The surface at stake is one face of a small beta-sandwich domain, where strands and the loops beside them form a patch that is mostly greasy, broken up by a few polar and positively charged side chains. It belongs to the fibronectin type-III domain of human LRIT1 (leucine-rich repeat, immunoglobulin-like domain and transmembrane domain-containing protein 1). The binder is a nanobody, a single antibody domain that reaches its target mainly through three loops, CDR1 to CDR3. All structures and binding outcomes here are computed, not measured.

Target sequence: MVRSVKVVGDTYHSVSLVWKAPQAKNTTAFSVLYAVFGQHSMRRVIVQPGKTRVTITGLLPKTKYVACVCVQGLVPRKEQCVIFSTNEV
Starting nanobody: QVKLEESGGGSVQAGGSLRLSCAASGHTISGYIVGWFRQVPGKEREGVARIDTSDGSTWYADSVRDRFTISQDNAKNTVYLQMNSLKLEDTAIYYCTLGLPFLSGDSPPFVVWGQGTQVTVSS

Backbone model:
Amino acid sequence: MVRSVKVVGDTYHSVSLVWKAPQAKNTTAFSVLYAVFGQHSMRRVIVQPGKTRVTITGLLPKTKYVACVCVQGLVPRKEQCVIFSTNEV
Amino acid sequence: QVKLEESGGGSVQAGGSLRLSCAASGHTISGYIVGWFRQVPGKEREGVARIDTSDGSTWYADSVRDRFTISQDNAKNTVYLQMNSLKLEDTAIYYCTLGLPFLSGDSPPFVVWGQGTQVTVSS
């Protein structure tokens, strides 16, 4: 359901992600999971129905992250995840 | 809604054994990493064991190697942690977790966590 997860903007402390969710119902919320690459526990942001983008703030600069987007309540697949690095300050 | 439910915890004397179960509902475990972490209150969680459900490969922390065995039963959507020769330092809350093997071979991100089950080892 969720596909084409992409980074569309980043700074030294934030990232903006977009995705596609064809045939998603207008009541479908999304989970955005992220962590510093290599950390075992991920943080979660819930994205309200009708939105297919998010900006995550409070990130460390010049740091490699993983982020995944899936329908709320499901487990992400690898195609729903991206690896990115934040910019230097 | 995906959930992981741990069971099989309890109190045991040192040298004894316990078998923990992690039953998944709302999603298959097949194709994912299932792991066990443990936490002593006030300390960071530490990885104990994990299994790649796609090929059966396992990893164990040095502190539990040769005493603990992780296994899977795909038909029951369940993973087990057999804990033998238990020591006082094994006392902790044990958490089951589901991870993404597709992104990293060394340190998979874990995306679903159970509520935890207490294991208490006494002398």

Residues are numbered sequentially along each chain. On the target, the patch includes A35, V66, C68 and C81 in strands, and F37, G38, Q39, H40, M42, G73, V75, P76, R77 and K78 in loops. Every mutation is in the nanobody. At the outset, the model does not settle on where the nanobody docks.

Problem: Three mutations fall in CDR3: F to Y at position 102, P to S at 108 and P to E at 109. They add a hydroxyl, a small polar group and a negative charge. Does the variant beat the starting design?

Solution: It ranks worse, so the start remains the best design so far. Neither version has a reliable docked pose, so no contact can explain the drop.

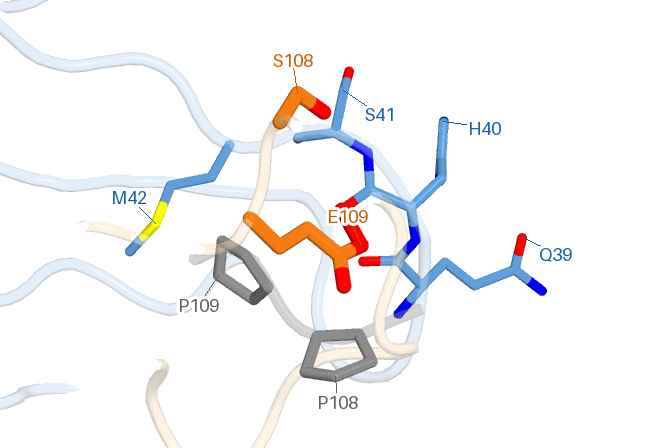
Close-up of P109E and P108S, with the old binder laid onto the new pose, near target residues Q39, H40, S41 and M42; old side chains are gray, new ones orange and target residues blue. Here and below, any dashes link polar atoms that lie close in one sampled model; the description keeps to bonds found in a majority of the models.

Problem: Y to R at position 32 puts a positive charge in CDR1, while F to L at 102 and P to L at 108 change the greasy surface of CDR3. What happens to binding?

Solution: Predicted binding is reduced, and the start stays in place. The pose is still unsettled before and after, so the cause remains open.

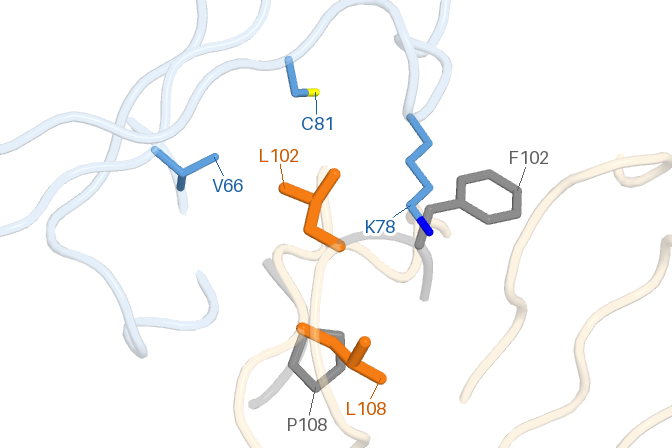
Close-up of F102L and P108L, with target residues V66, K78 and C81.

Problem: A single mutation this time: P to S at position 101, near the start of CDR3. Is swapping a rigid ring for a small polar side chain helpful?

Solution: Predicted binding is improved, and S101 is carried forward. The model now settles on a pose, yet S101 itself has no lasting contact with the target. The contacts therefore don't say why it helps, though the credit is clear because nothing else changed.

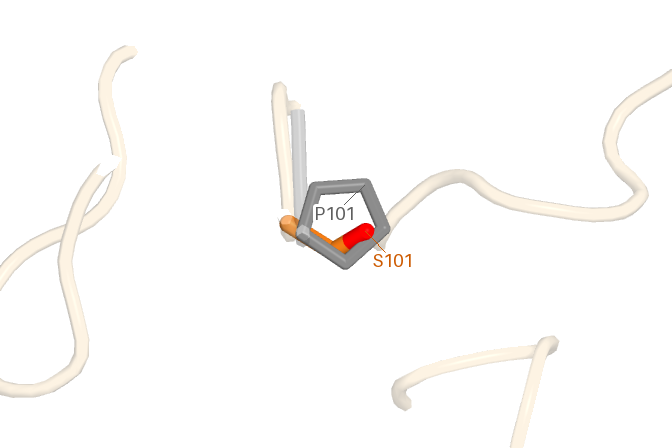
Close-up of P101S, where no target residue is close enough to be drawn.

Problem: CDR3 now takes L to F at 100, S to E at 104 and S to T at 107: a larger aromatic, a negative charge and one extra methyl. Better or worse?

Solution: Worse, by the model's ranking, and the best design so far is kept. In that design L100 packs against the target's P76, while S104 and S107 only graze the loop around G38. The variant loses its settled pose. Crowding by the larger F100 is one possible reason, but three mutations came together.

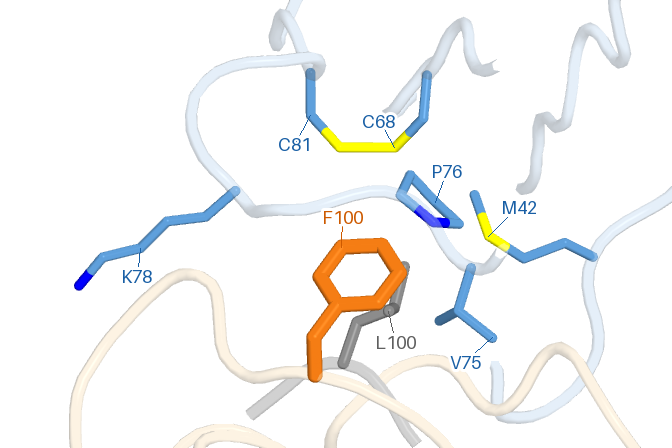
Close-up of L100F, with target residues M42, C68, V75, P76, K78 and C81.

Problem: Consider L to Y at 100, F to D at 102 and F to S at 110, all in CDR3. Two greasy side chains become polar or charged, and a third gains a ring and a hydroxyl. Where does predicted affinity go?

Solution: It falls, and the variant is dropped. Before, L100 packs on P76, F102 lies against R77, K78 and C81, and F110 packs on H40 while its backbone hydrogen-bonds to H40's backbone. No dependable pose survives. The likely cause is the loss of greasy surface, though the shares can't be separated.

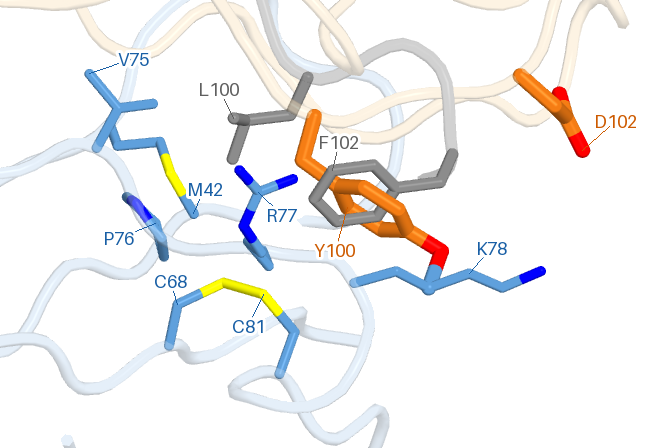
Close-up of L100Y and F102D, with target residues M42, C68, V75, P76, R77, K78 and C81.

Problem: Two CDR3 side chains are trimmed: L to V at 98 and P to A at 108. Does making them smaller matter?

Solution: Predicted binding is essentially unchanged, so the best design so far stays. L98's packing on the target's V75 disappears, and position 108 goes from a light touch on Q39 and H40 to one on H40 alone. These contacts may contribute little, or the two mutations may offset each other.

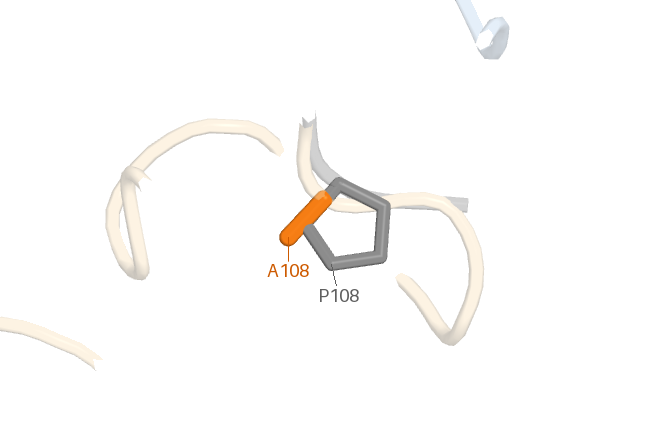
Close-up of P108A, where no target residue is close enough to be drawn.

Problem: In CDR1, Y to W at 32 swaps one large aromatic for another. In CDR3, F to Y at 102 adds a hydroxyl and L to G at 103 removes a side chain. Can the interface absorb all three?

Solution: No: the variant ranks far worse and is set aside. Y32 had packed on V75, with its side chain hydrogen-bonded to the backbone of P76; F102 had covered R77, K78 and C81, and L103 had packed on V66 and C81. The pose is no longer reliable. Several contacts were disturbed at once, so no single mutation can be blamed.

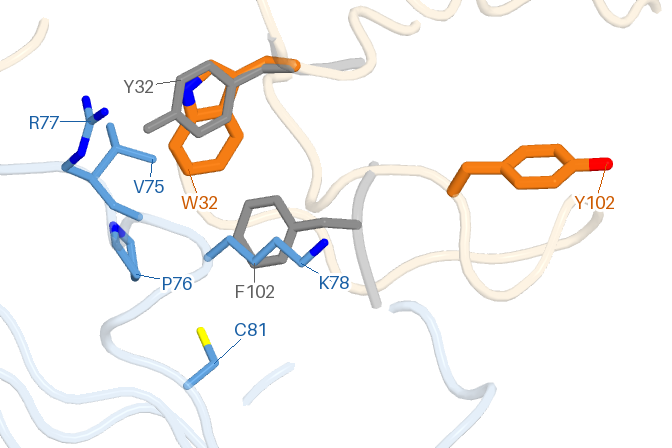
Close-up of F102Y and Y32W, with the variant laid onto the earlier design's pose, near target residues V75, P76, R77, K78 and C81.

Problem: H to L at 27 in CDR1 joins S to Y at 107 and V to W at 112 in CDR3. All three make the surface greasier or more aromatic. Is that what a greasy patch wants?

Solution: Not in this combination, which ranks worse and is not kept. H27 had packed on V75, V112 had brushed the same residue, and S107 had skimmed G38, Q39 and H40. The docking becomes uncertain, perhaps because the two large aromatics lack room.

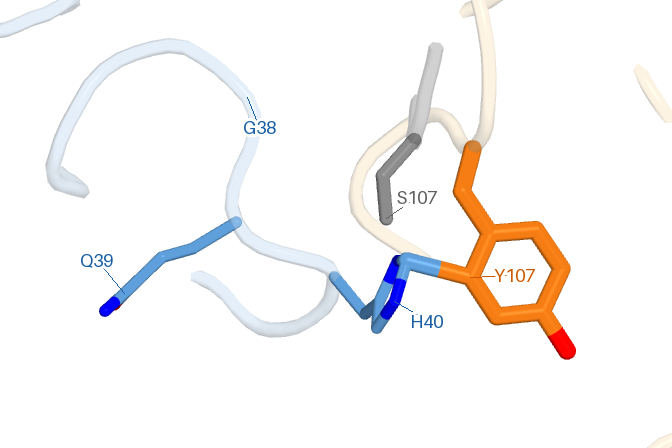
Close-up of S107Y, with target residues G38, Q39 and H40.

Problem: Y to F at 32 removes only a hydroxyl from CDR1. L to F at 100 enlarges a CDR3 side chain, and P to E at 109 adds a negative charge there. How costly or useful is the set?

Solution: Predicted affinity falls sharply, and the best design so far holds. F32 cannot make the side-chain hydrogen bond that Y32 made to P76's backbone. L100 had packed on P76, and P109 on H40 and M42. With the pose lost, any of the three changes could be responsible.

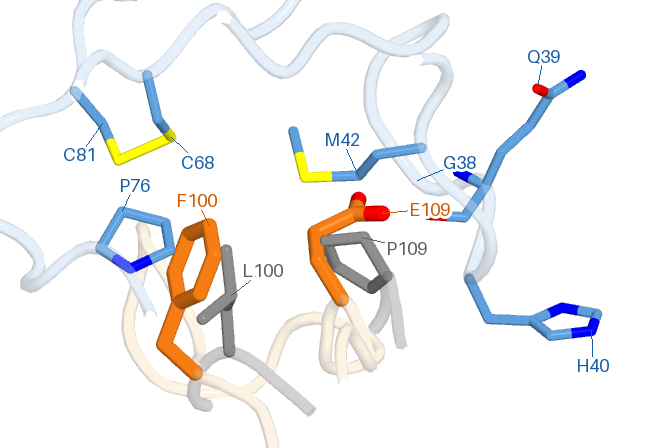
Close-up of L100F and P109E, with target residues G38, Q39, H40, M42, C68, P76 and C81.

Problem: Position 32 in CDR1 goes from Y to H, and position 103 in CDR3 from L to F. One ring shrinks and one greasy side chain grows. What follows?

Solution: The variant ranks worse and goes no further. Y32 had held V75 and P76, and L103 had packed on V66 and C81; now neither side chain has a dependable place. A poorer fit in size is plausible at both positions.

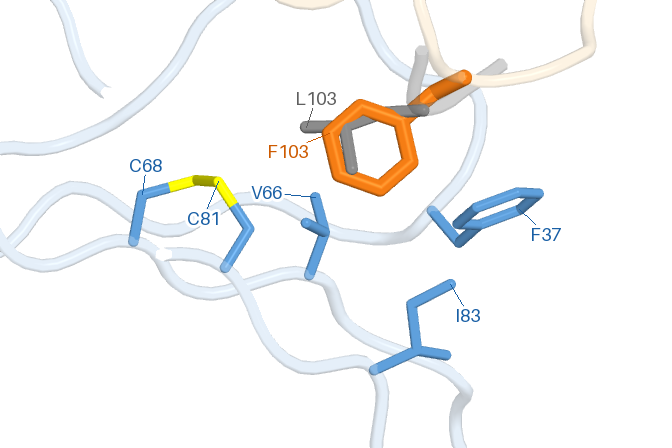
Close-up of L103F, with target residues F37, V66, C68, C81 and I83.

Problem: G to P at 105 stiffens CDR3, and P to E at 109 puts a charge further along it. Does the loop still suit the target?

Solution: Predicted binding is reduced, and the earlier design is retained. G105 had no steady contact to lose, but P109 had packed on H40 and M42. A charged E beside the greasy M42 may be unfavorable, though the stiffer residue at 105 could matter too.

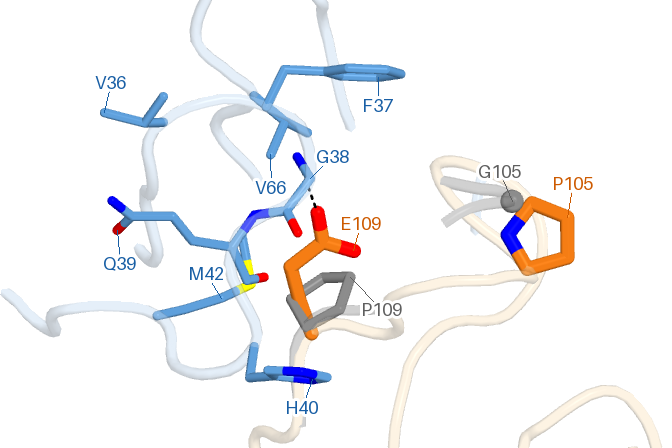
Close-up of P109E and G105P, with target residues V36, F37, G38, Q39, H40, M42 and V66.

Problem: Two CDR3 mutations now add greasy surface: D to V at 106, which also removes a negative charge, and P to L at 109. Does the patch welcome them?

Solution: It appears to: predicted affinity rises, and both are carried forward. D106 had touched nothing steadily, whereas V106 packs on the target's F37. L109 keeps M42 but gives up H40. F102 gains F37 and V66 while losing R77, and the backbone of S101 gains a hydrogen bond to K78. Greasy V106 against F37 is a plausible part of the gain.

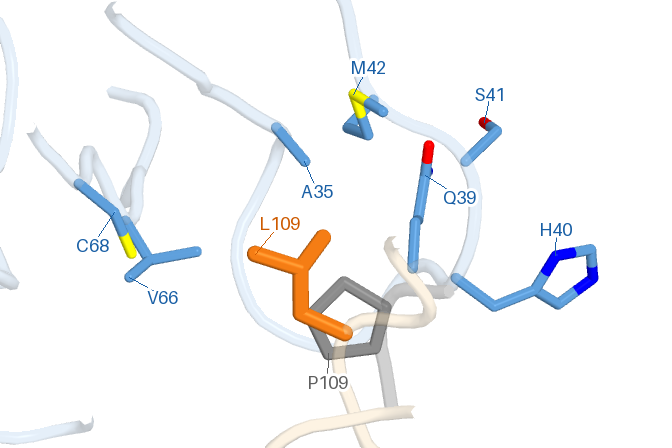
Close-up of P109L, with target residues A35, Q39, H40, S41, M42, V66 and C68.

Problem: I to V at 33 in CDR1 trims a greasy side chain, as does F to V at 110 in CDR3, while S to T at 107 adds a methyl. Do such modest changes register?

Solution: They do, and this variant ranks better, becoming the best design so far. T107 now packs on H40, where S107 only grazed it. V110 still packs on H40, and its backbone bonds to H40's backbone. V111 also gains P76, and W113 gains H40. Position 33 has no steady contact either way. The extra methyl of T107 may help, but the credit is shared.

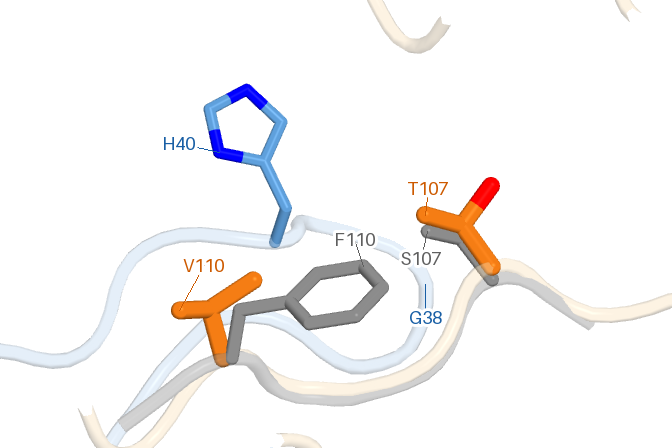
Close-up of F110V and S107T, with target residues G38 and H40.

Problem: H to F at 27 adds an aromatic to CDR1, while L to Q at 100 and V to D at 110 make CDR3 more polar. Which way does the balance tip?

Solution: Strongly downward: the variant ranks far worse and is abandoned. H27 had packed on V75, L100 on P76 and R77, and V110 on H40. No settled pose remains. Polar Q100 and charged D110 replace greasy side chains in contact with the target, which probably hurts.

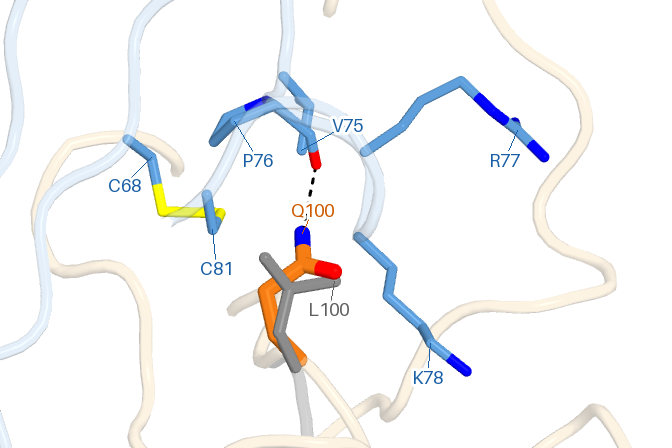
Close-up of L100Q, with target residues C68, V75, P76, R77, K78 and C81.

Problem: CDR1 gains a positive charge through S to R at 30 and a negative one through G to D at 31, while L to G at 103 strips a side chain from CDR3. Can this be an improvement?

Solution: Yes, predicted binding is improved, and all three mutations are kept. The contacts don't explain it: R30 and D31 touch nothing steadily, and G103 gives up L103's packing on F37.

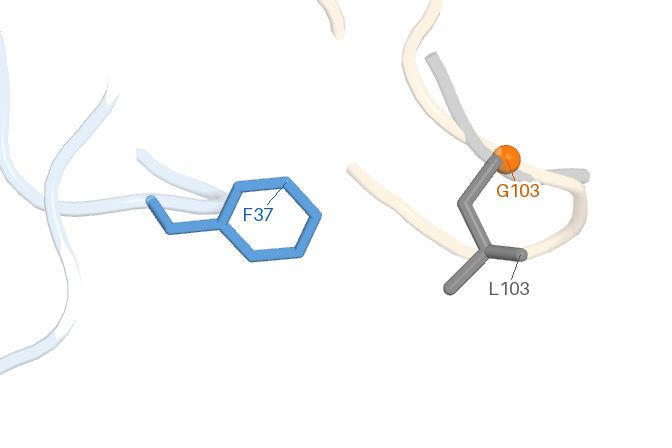
Close-up of L103G, with target residue F37.

Problem: D to S at 55 removes a charge from CDR2. In CDR3, L to E at 109 adds one, and V to F at 110 restores the starting residue. Does the trade pay?

Solution: The model says no, ranking the variant far worse, and the best design so far stands. Yet E109 gains a side-chain hydrogen bond to G38's backbone and packs on M42 and V66, and F110 adds packing on H40. Against that, L100 and S101 lose K78, and T107 loses H40. Placing a charge among greasy neighbors may cost more than its new bond returns.

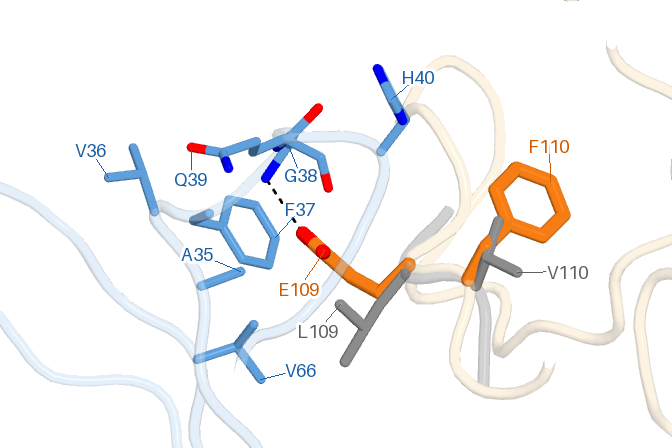
Close-up of L109E and V110F, with target residues A35, V36, F37, G38, Q39, H40 and V66.

Problem: Three more CDR3 mutations: L to T at 98, F to M at 102 and L to P at 109, the last returning to the starting residue. Is less greasy bulk a risk?

Solution: It proves a gain: the variant ranks better and is carried forward. M102 keeps F37 and V66 but drops K78 and C81, while P109 holds M42 and adds V66. T98 loses a faint touch on V75, L100 loses P76 and K78, and S101 loses its bond to K78. With more contacts lost than won, the contact list doesn't account for the result.

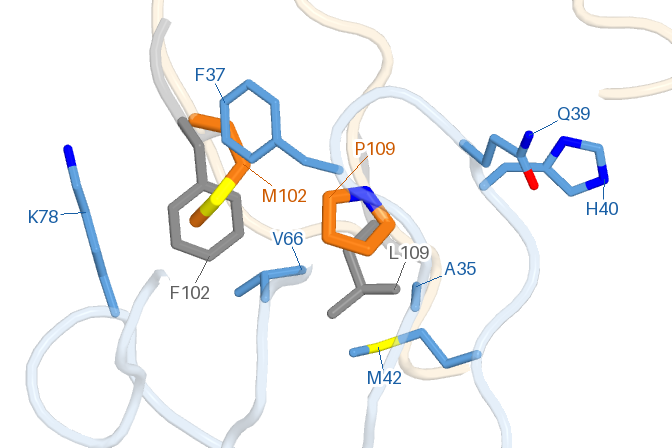
Close-up of F102M and L109P, with target residues A35, F37, Q39, H40, M42, V66 and K78.

Problem: Now CDR3 is made bulkier, with L to F at 100, T to Y at 107 and P to L at 108. Does more surface mean tighter binding?

Solution: Predicted affinity falls by a large margin, and the variant is rejected. F100 does reach R77, K78 and C81, and L108 packs on M42 and V66. But P109 loses those same two residues, M102 loses V66, and Y107 barely meets H40. The bulkier side chains seem to displace good contacts rather than add to them.

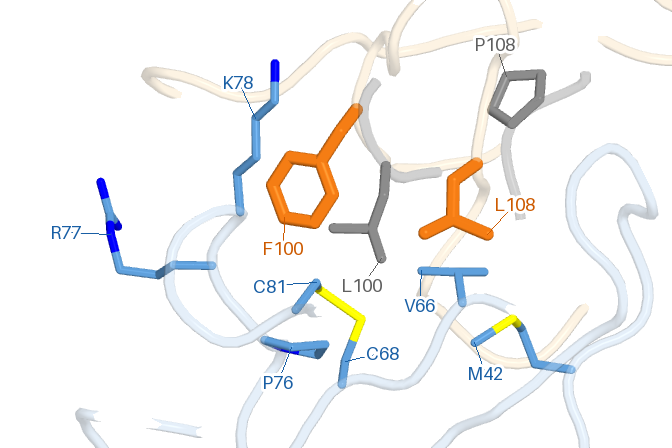
Close-up of L100F and P108L, with target residues M42, V66, C68, P76, R77, K78 and C81.

The best design overall is therefore the one that entered this last comparison, and it ranks far better than the start.

Final nanobody: QVKLEESGGGSVQAGGSLRLSCAASGHTIRDYVVGWFRQVPGKEREGVARIDTSDGSTWYADSVRDRFTISQDNAKNTVYLQMNSLKLEDTAIYYCTTGLSMGSGVTPPVVVWGQGTQVTVSS

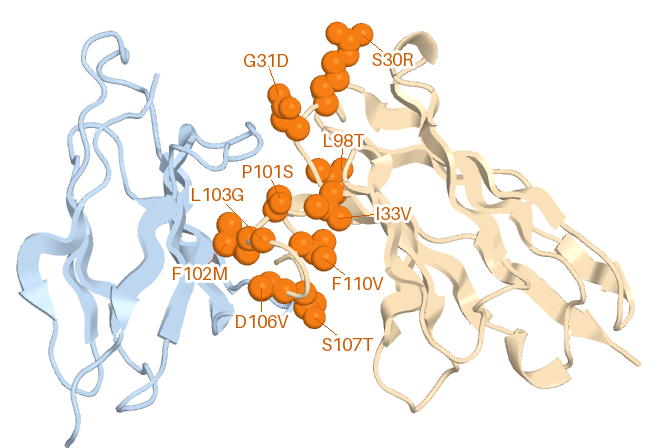
The whole final complex, with the target in pale blue, the binder in pale orange and the side chains that differ from the start as orange spheres.

What does this target want from a binder? The predictions favor a compact, mostly greasy CDR3 supported by CDR1. Around the target's V75 and P76, keep Y32, which packs there and hydrogen-bonds to P76's backbone; R, W, F and H all appear in losing variants. H27 and V111 support the same area. L100 packs on R77, and F, Y and Q there have only accompanied losses.

Over F37 and V66, medium-sized greasy side chains do well: M102 touches both, and V106 covers F37. P109 packs on M42 and V66. L was also accepted there, but every variant with E at 109 ranks worse. At H40, T107 and V110 fit the best design, while Y at 107 and S, D or F at 110 accompany losses.

So avoid putting charge into the greasy center, and don't assume that larger side chains or more contacts bring better binding. These lessons stay tentative, since nearly all the mutations were tried in groups. Only P101S was tested alone, and its benefit, like that of the group containing R30, D31 and G103, isn't explained by direct contacts.